# An antibody Fv against a YopX domain protein

The starting design was an antibody Fv that sat on its target, a YopX protein domain-containing protein, mainly through its heavy chain (HC), with a smaller share from its light chain (LC). All structures and binding outcomes described here were computed, not measured.

Target: MYDLKAYTPTQGVKSVTRYNFRTQEVELEVAPYMPVKTKNFKLLRCSELKDIWGNLIYEDYIVKYKDDLIGVVKFIKGKFVVEFKQITVDLCNIYDRLLIIGDVYAGNEQ

Starting design: VH: QVQLQESGPGLVKPSQTLSLTCSFSGFSLSTSDEVVGWIRQPSGKGLEWLAHIQNVDDTSYNPSLKSRLTISKDTSKNQVSLKITSVTAADTAVYFCAHRRTINYYYRYWGQGTLVTVSS VL: DIQMTQSTSSLSASVGDRVTITCRASQSIDGLINWYQQKPGKAVKLLIYYTNSLRHGVPSRFSGSGSGTDYTLTISSLQQEDFATYFCQQASKNPYTFGQGTKLEIK

The two are predicted to dock like this:
């Protein structure tokens, strides 16, 4: 089972340690024995594909293809794609040549 | 917010094992989001990356030093430890621990460093 | 291992000067280079990551550029607090090596 990840305004993109389906809250571990609970989050879909360094590629990740082509991973019409400035490419066709360099929520440094 | 602090013995005799501890706050190693690394700096010299650790069995070592290094963690105590066996004067340095996210290949937060001197 | 060479170990400059610090990698690192600032008795500070991305809170007078094997850190108008040692680091391949540092001193 791959990690469930969520964006929150206060914590940025973090692995979810617990999801309560009844209350629709996520729990994030920021410090030992002190989880942060919130209903204010966006879950990020896992593509189950890995970049050139073996890291799992998630929705809203920023990726670099070859020298300077930078794109954003999106889930559109039932599939994962990478949106570059002028072209969109299916993730399944290029994932093994991508490098994850961050996520679109940049600036949420903790 | 995120803070790291190194602790170590100060003085170690040649051939002994150097043990260092990094205590941190503001993040946890209970998930695969966080990485703690060790970097050292001999007096008047540059920085040398030593090792890093993240959640569950994901360690990485500087290949030139790998046979003498062991990195470990105690997630419940928010601590990471580094051991260096068979030390010599060449291991005299300031030792830093530092933090990054798994997907960010740059260390955002560093400790103040702790000096370790190897001398008889 | 990828060696990172900062050809200048010490550089003298005055407040208000434009300063450029260079770093060369022994092989292409595809822009995976970071810049750090170190002052005595202080924690090391990340300034720039991935060639030209400025860490939040770092003054805009700092900038980075380069490609392939050749990279630079530029301070457009040097301030008193900028006198420090600057290190580059490649993030392309283990071990994640640092340059030997460039000490920026007051003239």
């Amino acid at each position: 089972m791959y990690d469930l990840k969520a964006y929150t305004p206060t914590q940025g993109v973090k692995s979810v340690t617990r999801y309560n389906f009844r209350t629709q809250e996520v729990e994030l571990e920021v410090a030992p024995y002190m989880p942060v609970k919130t209903k204010n989050f966006k879950l990020l879909r896992c593509s189950e594909l890995k970049d050139i360094w073996g890291n799992l590629i998630y929705e809203d990740y920023i990726v670099k293809y070859k020298d300077d082509l930078i794109g954003v991973v999106k889930f559109i019409k039932g599939k994962f794609v990478v949106e570059f400035k002028q072209i969109t490419v299916d993730l399944c066709n290029i994932y093994d040549r991508l490098l994850i360099i961050g996520d679109v929520y940049a600036g949420n440094e903790q | 917010q995120v803070q790291l602090q190194e602790s170590g013995p100060g003085l170690v005799k040649p051939s002994q094992t150097l043990s260092l501890t990094c205590s941190f706050s503001g993040f946890s190693l209970s998930t695969s989001d966080e990485v703690v690394g060790w970097i050292r700096q001999p007096s008047g010299k540059g920085l040398e990356w030593l090792a890093h650790i993240q959640n569950v069995d994901d360690t990485s070592y500087n290949p030139s030093l790998k046979s003498r290094l062991t990195i470990s963690k105690d997630t419940s105590k928010n601590q990471v430890s580094l051991k260096i066996t068979s030390v010599t004067a060449a291991d005299t340095a300031v030792y830093f621990c530092a933090h990054r996210r798994t997907i960010n290949y740059y260390y955002r937060y560093w400790g103040q460093g702790t000096l370790v001197t190897v001398s008889s | 291992d990828i060696q990172m060479t900062q050809s200048t170990s010490s550089l003298s400059a005055s407040v208000g000067d434009r300063v450029t610090i260079t770093c060369r990698a022994s092989q292409s690192i595809d822009g995976l280079i970071n810049w750090y600032q170190q002052k005595p008795g202080k924690a090391v500070k990340l300034l720039i990551y991935y060639t030209n991305s400025l860490r939040h809170g770092v003054p805009s007078r700092f900038s980075g550029s380069g490609s392939g094997t050749d990279y630079t850190l530029t301070i457009s108008s040097l301030q008193q607090e900028d006198f420090a040692t600057y290190f580059c680091q490649q993030a392309s391949k283990n071990p994640y090596t640092f340059g030997q540092g460039t000490k920026l001193e007051i003239k």

Numbering runs sequentially along each chain, and residues without an HC or LC prefix belong to the target.

CDR-H1 lay along target strands, where HC Asp33 and HC Glu34 formed salt bridges with Lys5 and Lys14, respectively. In CDR-H3, HC Arg101 paired with Asp103, HC Ile103 rested against Tyr61, and HC Tyr105 met Trp53. LC Leu32 also lay against Trp53, and LC Tyr50 against Ile101.

## The heavy-chain loops and their light-chain neighbors

Design 1, HC Ser28Gly + HC Ile103Thr, scored below the starting design, which remained the baseline. HC Ser28 had contacted Glu29 and Ala31 and made a backbone hydrogen bond with Val30, while HC Ile103 had covered Tyr61, Ile100 and Gly102. The variant could not be placed reliably. A looser loop or reduced hydrophobic packing may have been responsible.

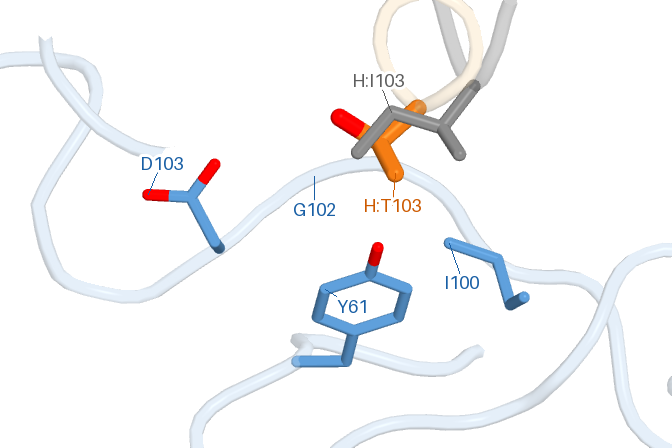
HC Ile103Thr beside Tyr61, Ile100 and Gly102, with the old side chain gray, the new one orange and target residues blue. The close-ups each come from a single predicted structure, whose polar contacts are dashed; the description keeps to bonds found in a majority of the models.

Design 2, HC Thr102His + LC Ala91Phe, scored far above the start and became the baseline. HC Thr102 had only grazed Asn55, whereas histidine also brushed Lys5 and Tyr61. LC position 91 stayed at the edge of Trp53, and HC Tyr109 lost its packing against Gln110. These marginal contacts do not explain the gain, though the larger rings may have braced the loops.

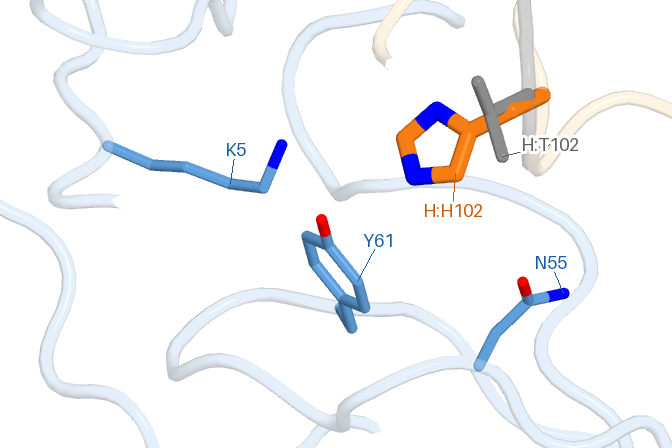
HC Thr102His near target Lys5, Asn55 and Tyr61.

Design 3, LC Leu32Pro + LC Ser92Phe, was predicted to weaken binding greatly. In the new baseline, LC Leu32 leaned on Leu99 and LC Ser92 skimmed Trp53. No dependable complex emerged, perhaps because proline distorted CDR-L1 or phenylalanine crowded its surroundings.

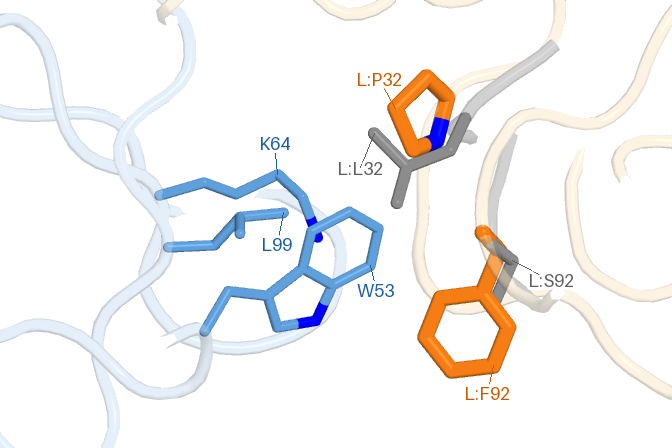
LC Leu32Pro + LC Ser92Phe, overlaid on the baseline pose, with target Trp53, Lys64 and Leu99.

## CDR-H1 and CDR-H3 on the charged surface

Design 4, HC Gly26Phe + HC Thr31Lys + LC Asn52Ser, was predicted to strengthen binding and was carried forward as the baseline. HC Lys31 kept threonine's contact with Ser15, reached Thr17 and formed a salt bridge with Asp3. HC position 26 still only brushed Val30, and LC position 52 still had no steady partner. Elsewhere, HC Arg101 gained a salt bridge with Glu109, and HC Arg108 a hydrogen bond to the Gln110 backbone. A long, positive side chain reaching Asp3 is a plausible explanation, but that mutation was not tested alone.

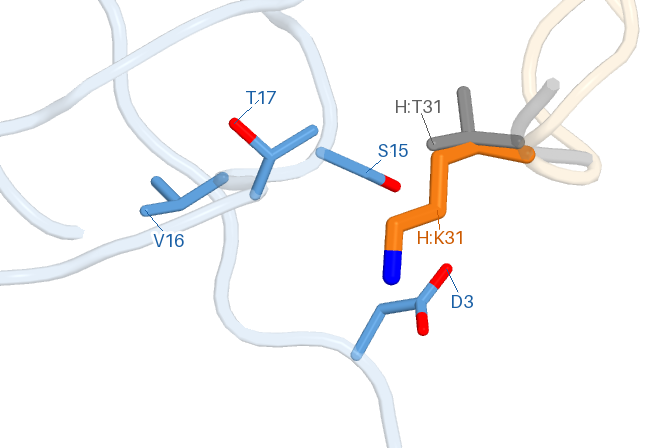
HC Thr31Lys with target Asp3, Ser15 and Thr17.

Design 5, HC Lys31Leu + HC His102Asn + HC Asn104Arg, scored far below this baseline and had no reliable placement. Leucine could not pair with Asp3, and the histidine ring near Tyr61 was gone. Arginine may also have been too long to keep HC Asn104's hydrogen bond to the Ile101 backbone.

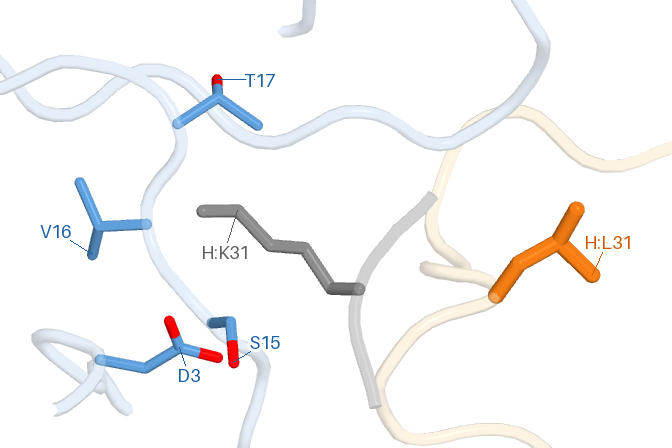
HC Lys31Leu, overlaid on the baseline pose, with target Asp3, Ser15 and Thr17.

In design 6, HC Lys31Thr + HC Arg101Leu + HC Arg108Ala was predicted to weaken binding sharply. The replaced side chains had formed salt bridges with Asp3, Asp103 and Glu109. The new geometry was uncertain, but stripping positive charge from opposite these acidic residues was a likely cost.

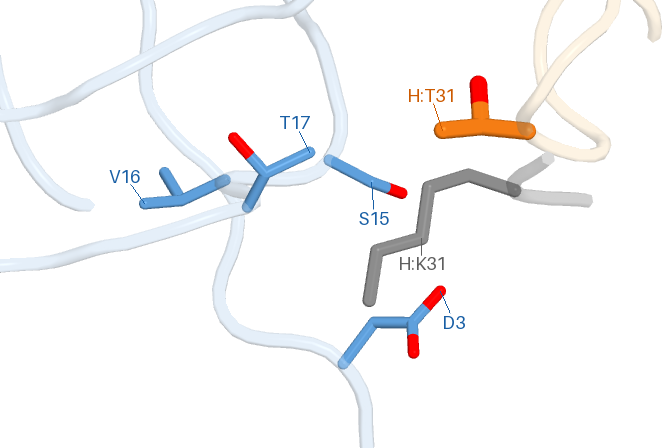
HC Lys31Thr beside target Asp3, Ser15 and Thr17.

Design 7 combined HC Ser30Asp + HC Ser32Arg + HC Arg101Leu and scored far below the baseline, without a settled binding mode. HC Ser30 had hydrogen-bonded to Glu29, which aspartate might repel, while HC Ser32 had lacked a steady contact. Leucine could not replace HC Arg101's pairing with Asp103 and Glu109.

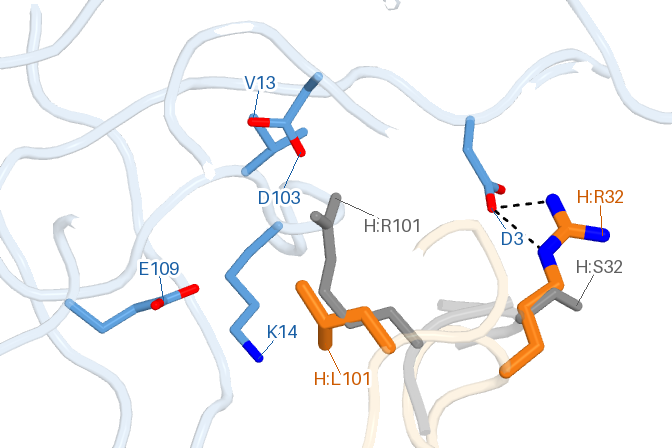
HC Arg101Leu + HC Ser32Arg with target Asp3, Asp103 and Glu109.

Design 8, HC Phe26Gly + HC Asn104Arg + HC Tyr105Pro, was predicted to weaken binding greatly. HC Phe26 had been peripheral, but HC Asn104 had bonded to the Ile101 backbone, and HC Tyr105 had lain against Trp53 and Leu99 while hydrogen-bonding to Asn55. Proline offers neither an aromatic face nor a hydroxyl, though the model was too uncertain to show the consequences.

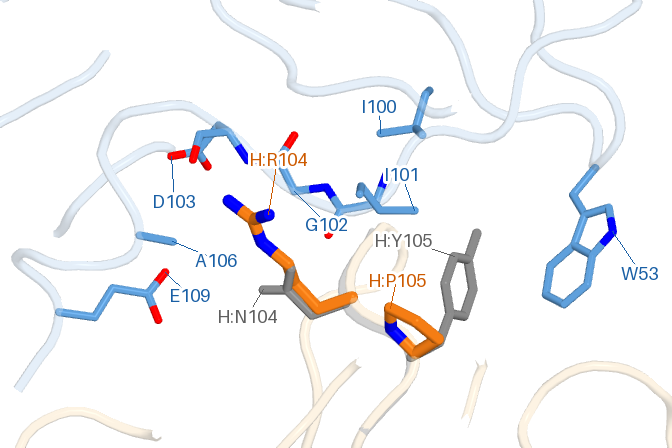
HC Asn104Arg + HC Tyr105Pro, overlaid on the baseline pose, with target Trp53, Ile101 and Glu109.

With HC Ser30Phe + HC His102Leu + HC Ile103Arg, design 9 scored far below the baseline. HC Phe30 traded the Glu29 hydrogen bond for packing against Glu29, Ala31 and Pro32, and HC Leu102 lost histidine's light contacts. HC Arg103 still met Tyr61 and Ile100 and paired with Asp103, but sat near the like charge of Lys5. The Fv shifted, gaining links from HC Lys31 to Glu29 and LC Gly31 to Asp67, but losing those from HC Phe27 to Val30 and HC Ser28 to Glu29. New salt bridges apparently did not offset the disturbed fit.

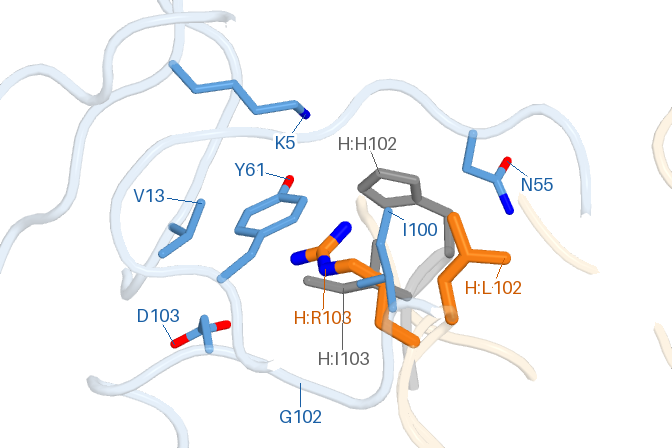
HC Ile103Arg + HC His102Leu with target Lys5, Tyr61, Ile100 and Asp103.

Design 10, HC Glu34Met + LC Ser92Arg, scored far below the baseline and could not be positioned with confidence. Neutral methionine gave up the salt bridge to Lys14, while arginine put bulk and charge where serine had skimmed Trp53. Either could have contributed.

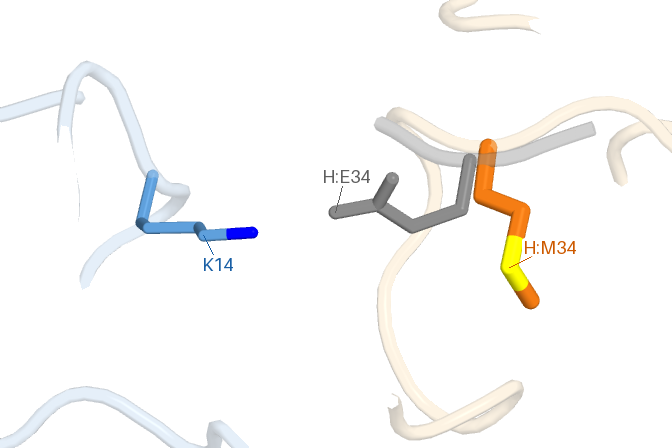
HC Glu34Met beside target Lys14.

HC Asn104Asp + HC Tyr109Asn, design 11, was predicted to weaken binding severely. The original residues had hydrogen-bonded to the backbones of Ile101 and Gln110, respectively. No trustworthy structure resulted, but aspartate lacks asparagine's side-chain donor, and asparagine lacks tyrosine's reach, so both bonds may have suffered.

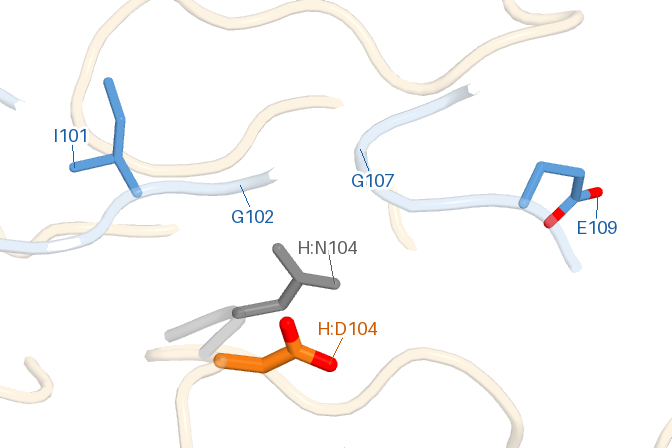
HC Asn104Asp near target Ile101, Gly102 and Glu109.

Design 12, HC Ser28Gly + HC Glu34Arg + HC Arg101Lys, scored far below the baseline, its placement unresolved. Glycine removed the hydroxyl that had bonded to Glu29, and HC Arg34 reversed the charge facing Lys14. HC Lys101 stayed positive but may not have spanned Asp103 and Glu109 as arginine's broad tip had.

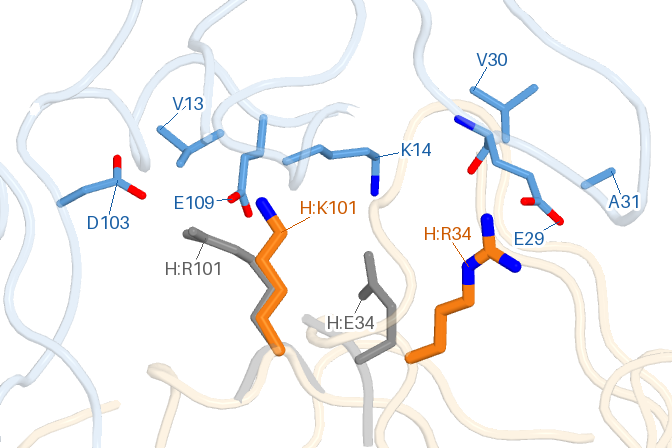
HC Arg101Lys + HC Glu34Arg, overlaid on the baseline pose, with target Lys14, Asp103 and Glu109.

## Around the Leu99 to Asp103 strand

Design 13, HC Arg101Leu + LC Tyr50His, was predicted to weaken binding greatly and gave no dependable complex. LC Tyr50 had rested on Ile101 and hydrogen-bonded to its backbone. The shorter histidine may have missed that bond, adding to the loss of charge pairing with Asp103 and Glu109.

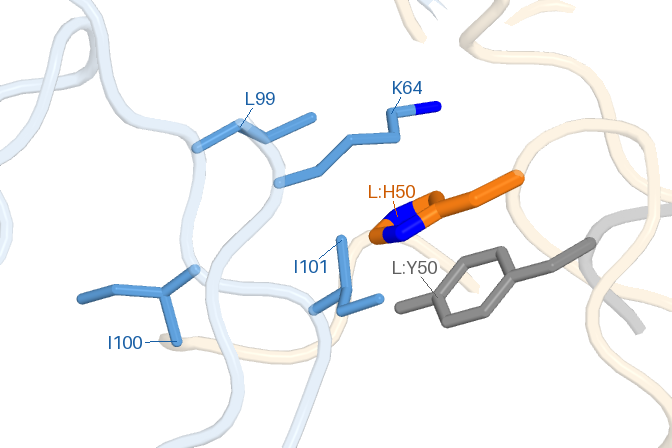
LC Tyr50His with target Lys64, Leu99 and Ile101.

Design 14 carried HC His102Ser + HC Ile103Leu + HC Tyr105Arg and scored far below the baseline. It removed the ring near Lys5, altered the branching against Tyr61 and Ile100, and replaced the aromatic partner of Trp53 and Leu99 with a flexible charge. Poorer shape matching was plausible, although no reliable arrangement was obtained.

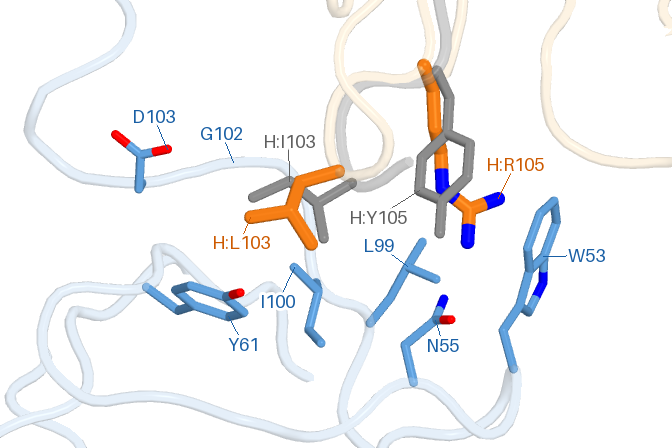
HC Ile103Leu + HC Tyr105Arg with target Trp53, Tyr61, Leu99 and Ile100.

Design 15, HC Arg101Leu + LC Ile33Val, scored far below the baseline, with no clear binding mode. The light-chain mutation was conservative, at a site without steady target contact. Suspicion therefore fell on the lost salt bridges to Asp103 and Glu109, though an indirect effect of valine remained possible.

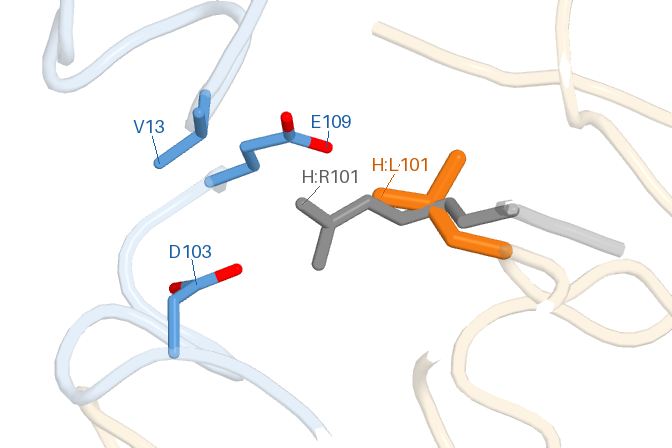
HC Arg101Leu beside target Val13, Asp103 and Glu109.

## CDR-H1 and CDR-L3

In design 16, HC Ser28Asn + HC Asp33Thr + LC Ser92Val was predicted to weaken binding sharply. HC Asn28 bonded to the Glu29 and Val30 backbones and contacted Ala31 and Pro32, while LC Val92, like serine, only grazed Trp53. HC Thr33, however, lost aspartate's salt bridge to Lys5 and its hydrogen bonds to Ser15, probably the main cost.

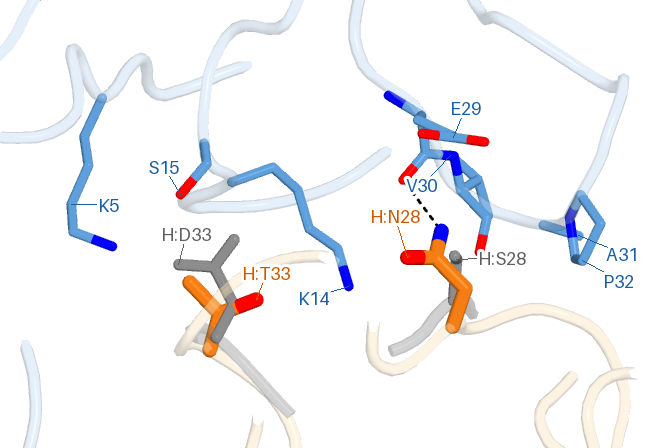
HC Ser28Asn + HC Asp33Thr with target Lys5, Ser15, Glu29 and Val30.

Design 17, HC Lys31Asn + LC Phe91Ala, scored far below the baseline. HC Asn31 lost the Asp3 salt bridge and merely brushed Lys14, Ser15 and Glu29, while LC Ala91 had no steady contact with Trp53. HC Ser32 gained hydrogen bonds to Asp3 and Ser15, but HC Ser28 released Glu29 and HC Asp33 no longer packed against Ser15, suggesting a less well seated loop.

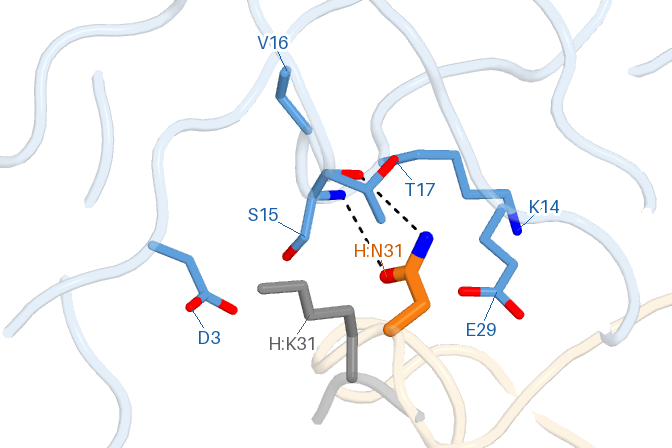
HC Lys31Asn near target Asp3, Lys14, Ser15 and Glu29.

## The whole interface

Design 4 was the best overall, carrying HC Gly26Phe + HC Thr31Lys + HC Thr102His + LC Asn52Ser + LC Ala91Phe. It scored far above the start, and its interface was predicted with moderate confidence.

Final design: VH: QVQLQESGPGLVKPSQTLSLTCSFSFFSLSKSDEVVGWIRQPSGKGLEWLAHIQNVDDTSYNPSLKSRLTISKDTSKNQVSLKITSVTAADTAVYFCAHRRHINYYYRYWGQGTLVTVSS VL: DIQMTQSTSSLSASVGDRVTITCRASQSIDGLINWYQQKPGKAVKLLIYYTSSLRHGVPSRFSGSGSGTDYTLTISSLQQEDFATYFCQQFSKNPYTFGQGTKLEIK

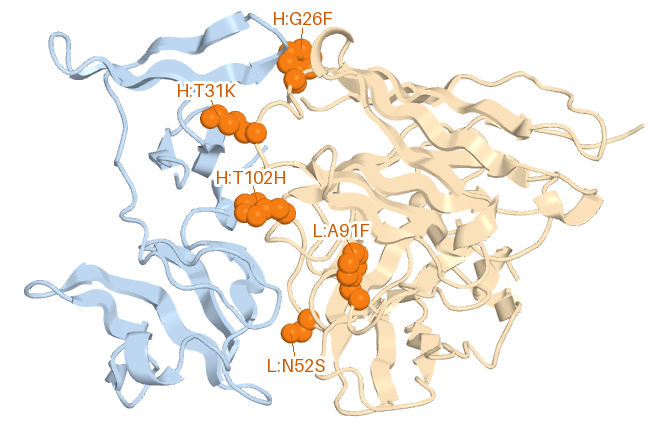
The final complex, with the target pale blue, the binder pale orange and side chains that differ from the start as orange spheres.

Because mutations always came in groups, preferences at single positions are inferences. The predictions favor matched charges: HC Lys31 opposite Asp3, acidic HC Asp33 and HC Glu34 opposite Lys5 and Lys14, and HC Arg101 and HC Arg108 at the acidic patch of Asp103 and Glu109. They favor branched, nonpolar HC Ile103 against Tyr61 and Ile100, with LC Leu32 and the aromatic HC Tyr105 and LC Tyr50 covering Trp53, Leu99 and Ile101. Small polar side chains suit HC positions 28 and 30 beside Glu29, and HC position 104 beside the Ile101 backbone. HC His102 and LC Phe91 are favored together despite their slight contacts.

The predictions disfavor neutralizing or reversing the paired charges, putting proline at loop contacts, and replacing hydrophobic packing residues with arginine, even where a new salt bridge can form.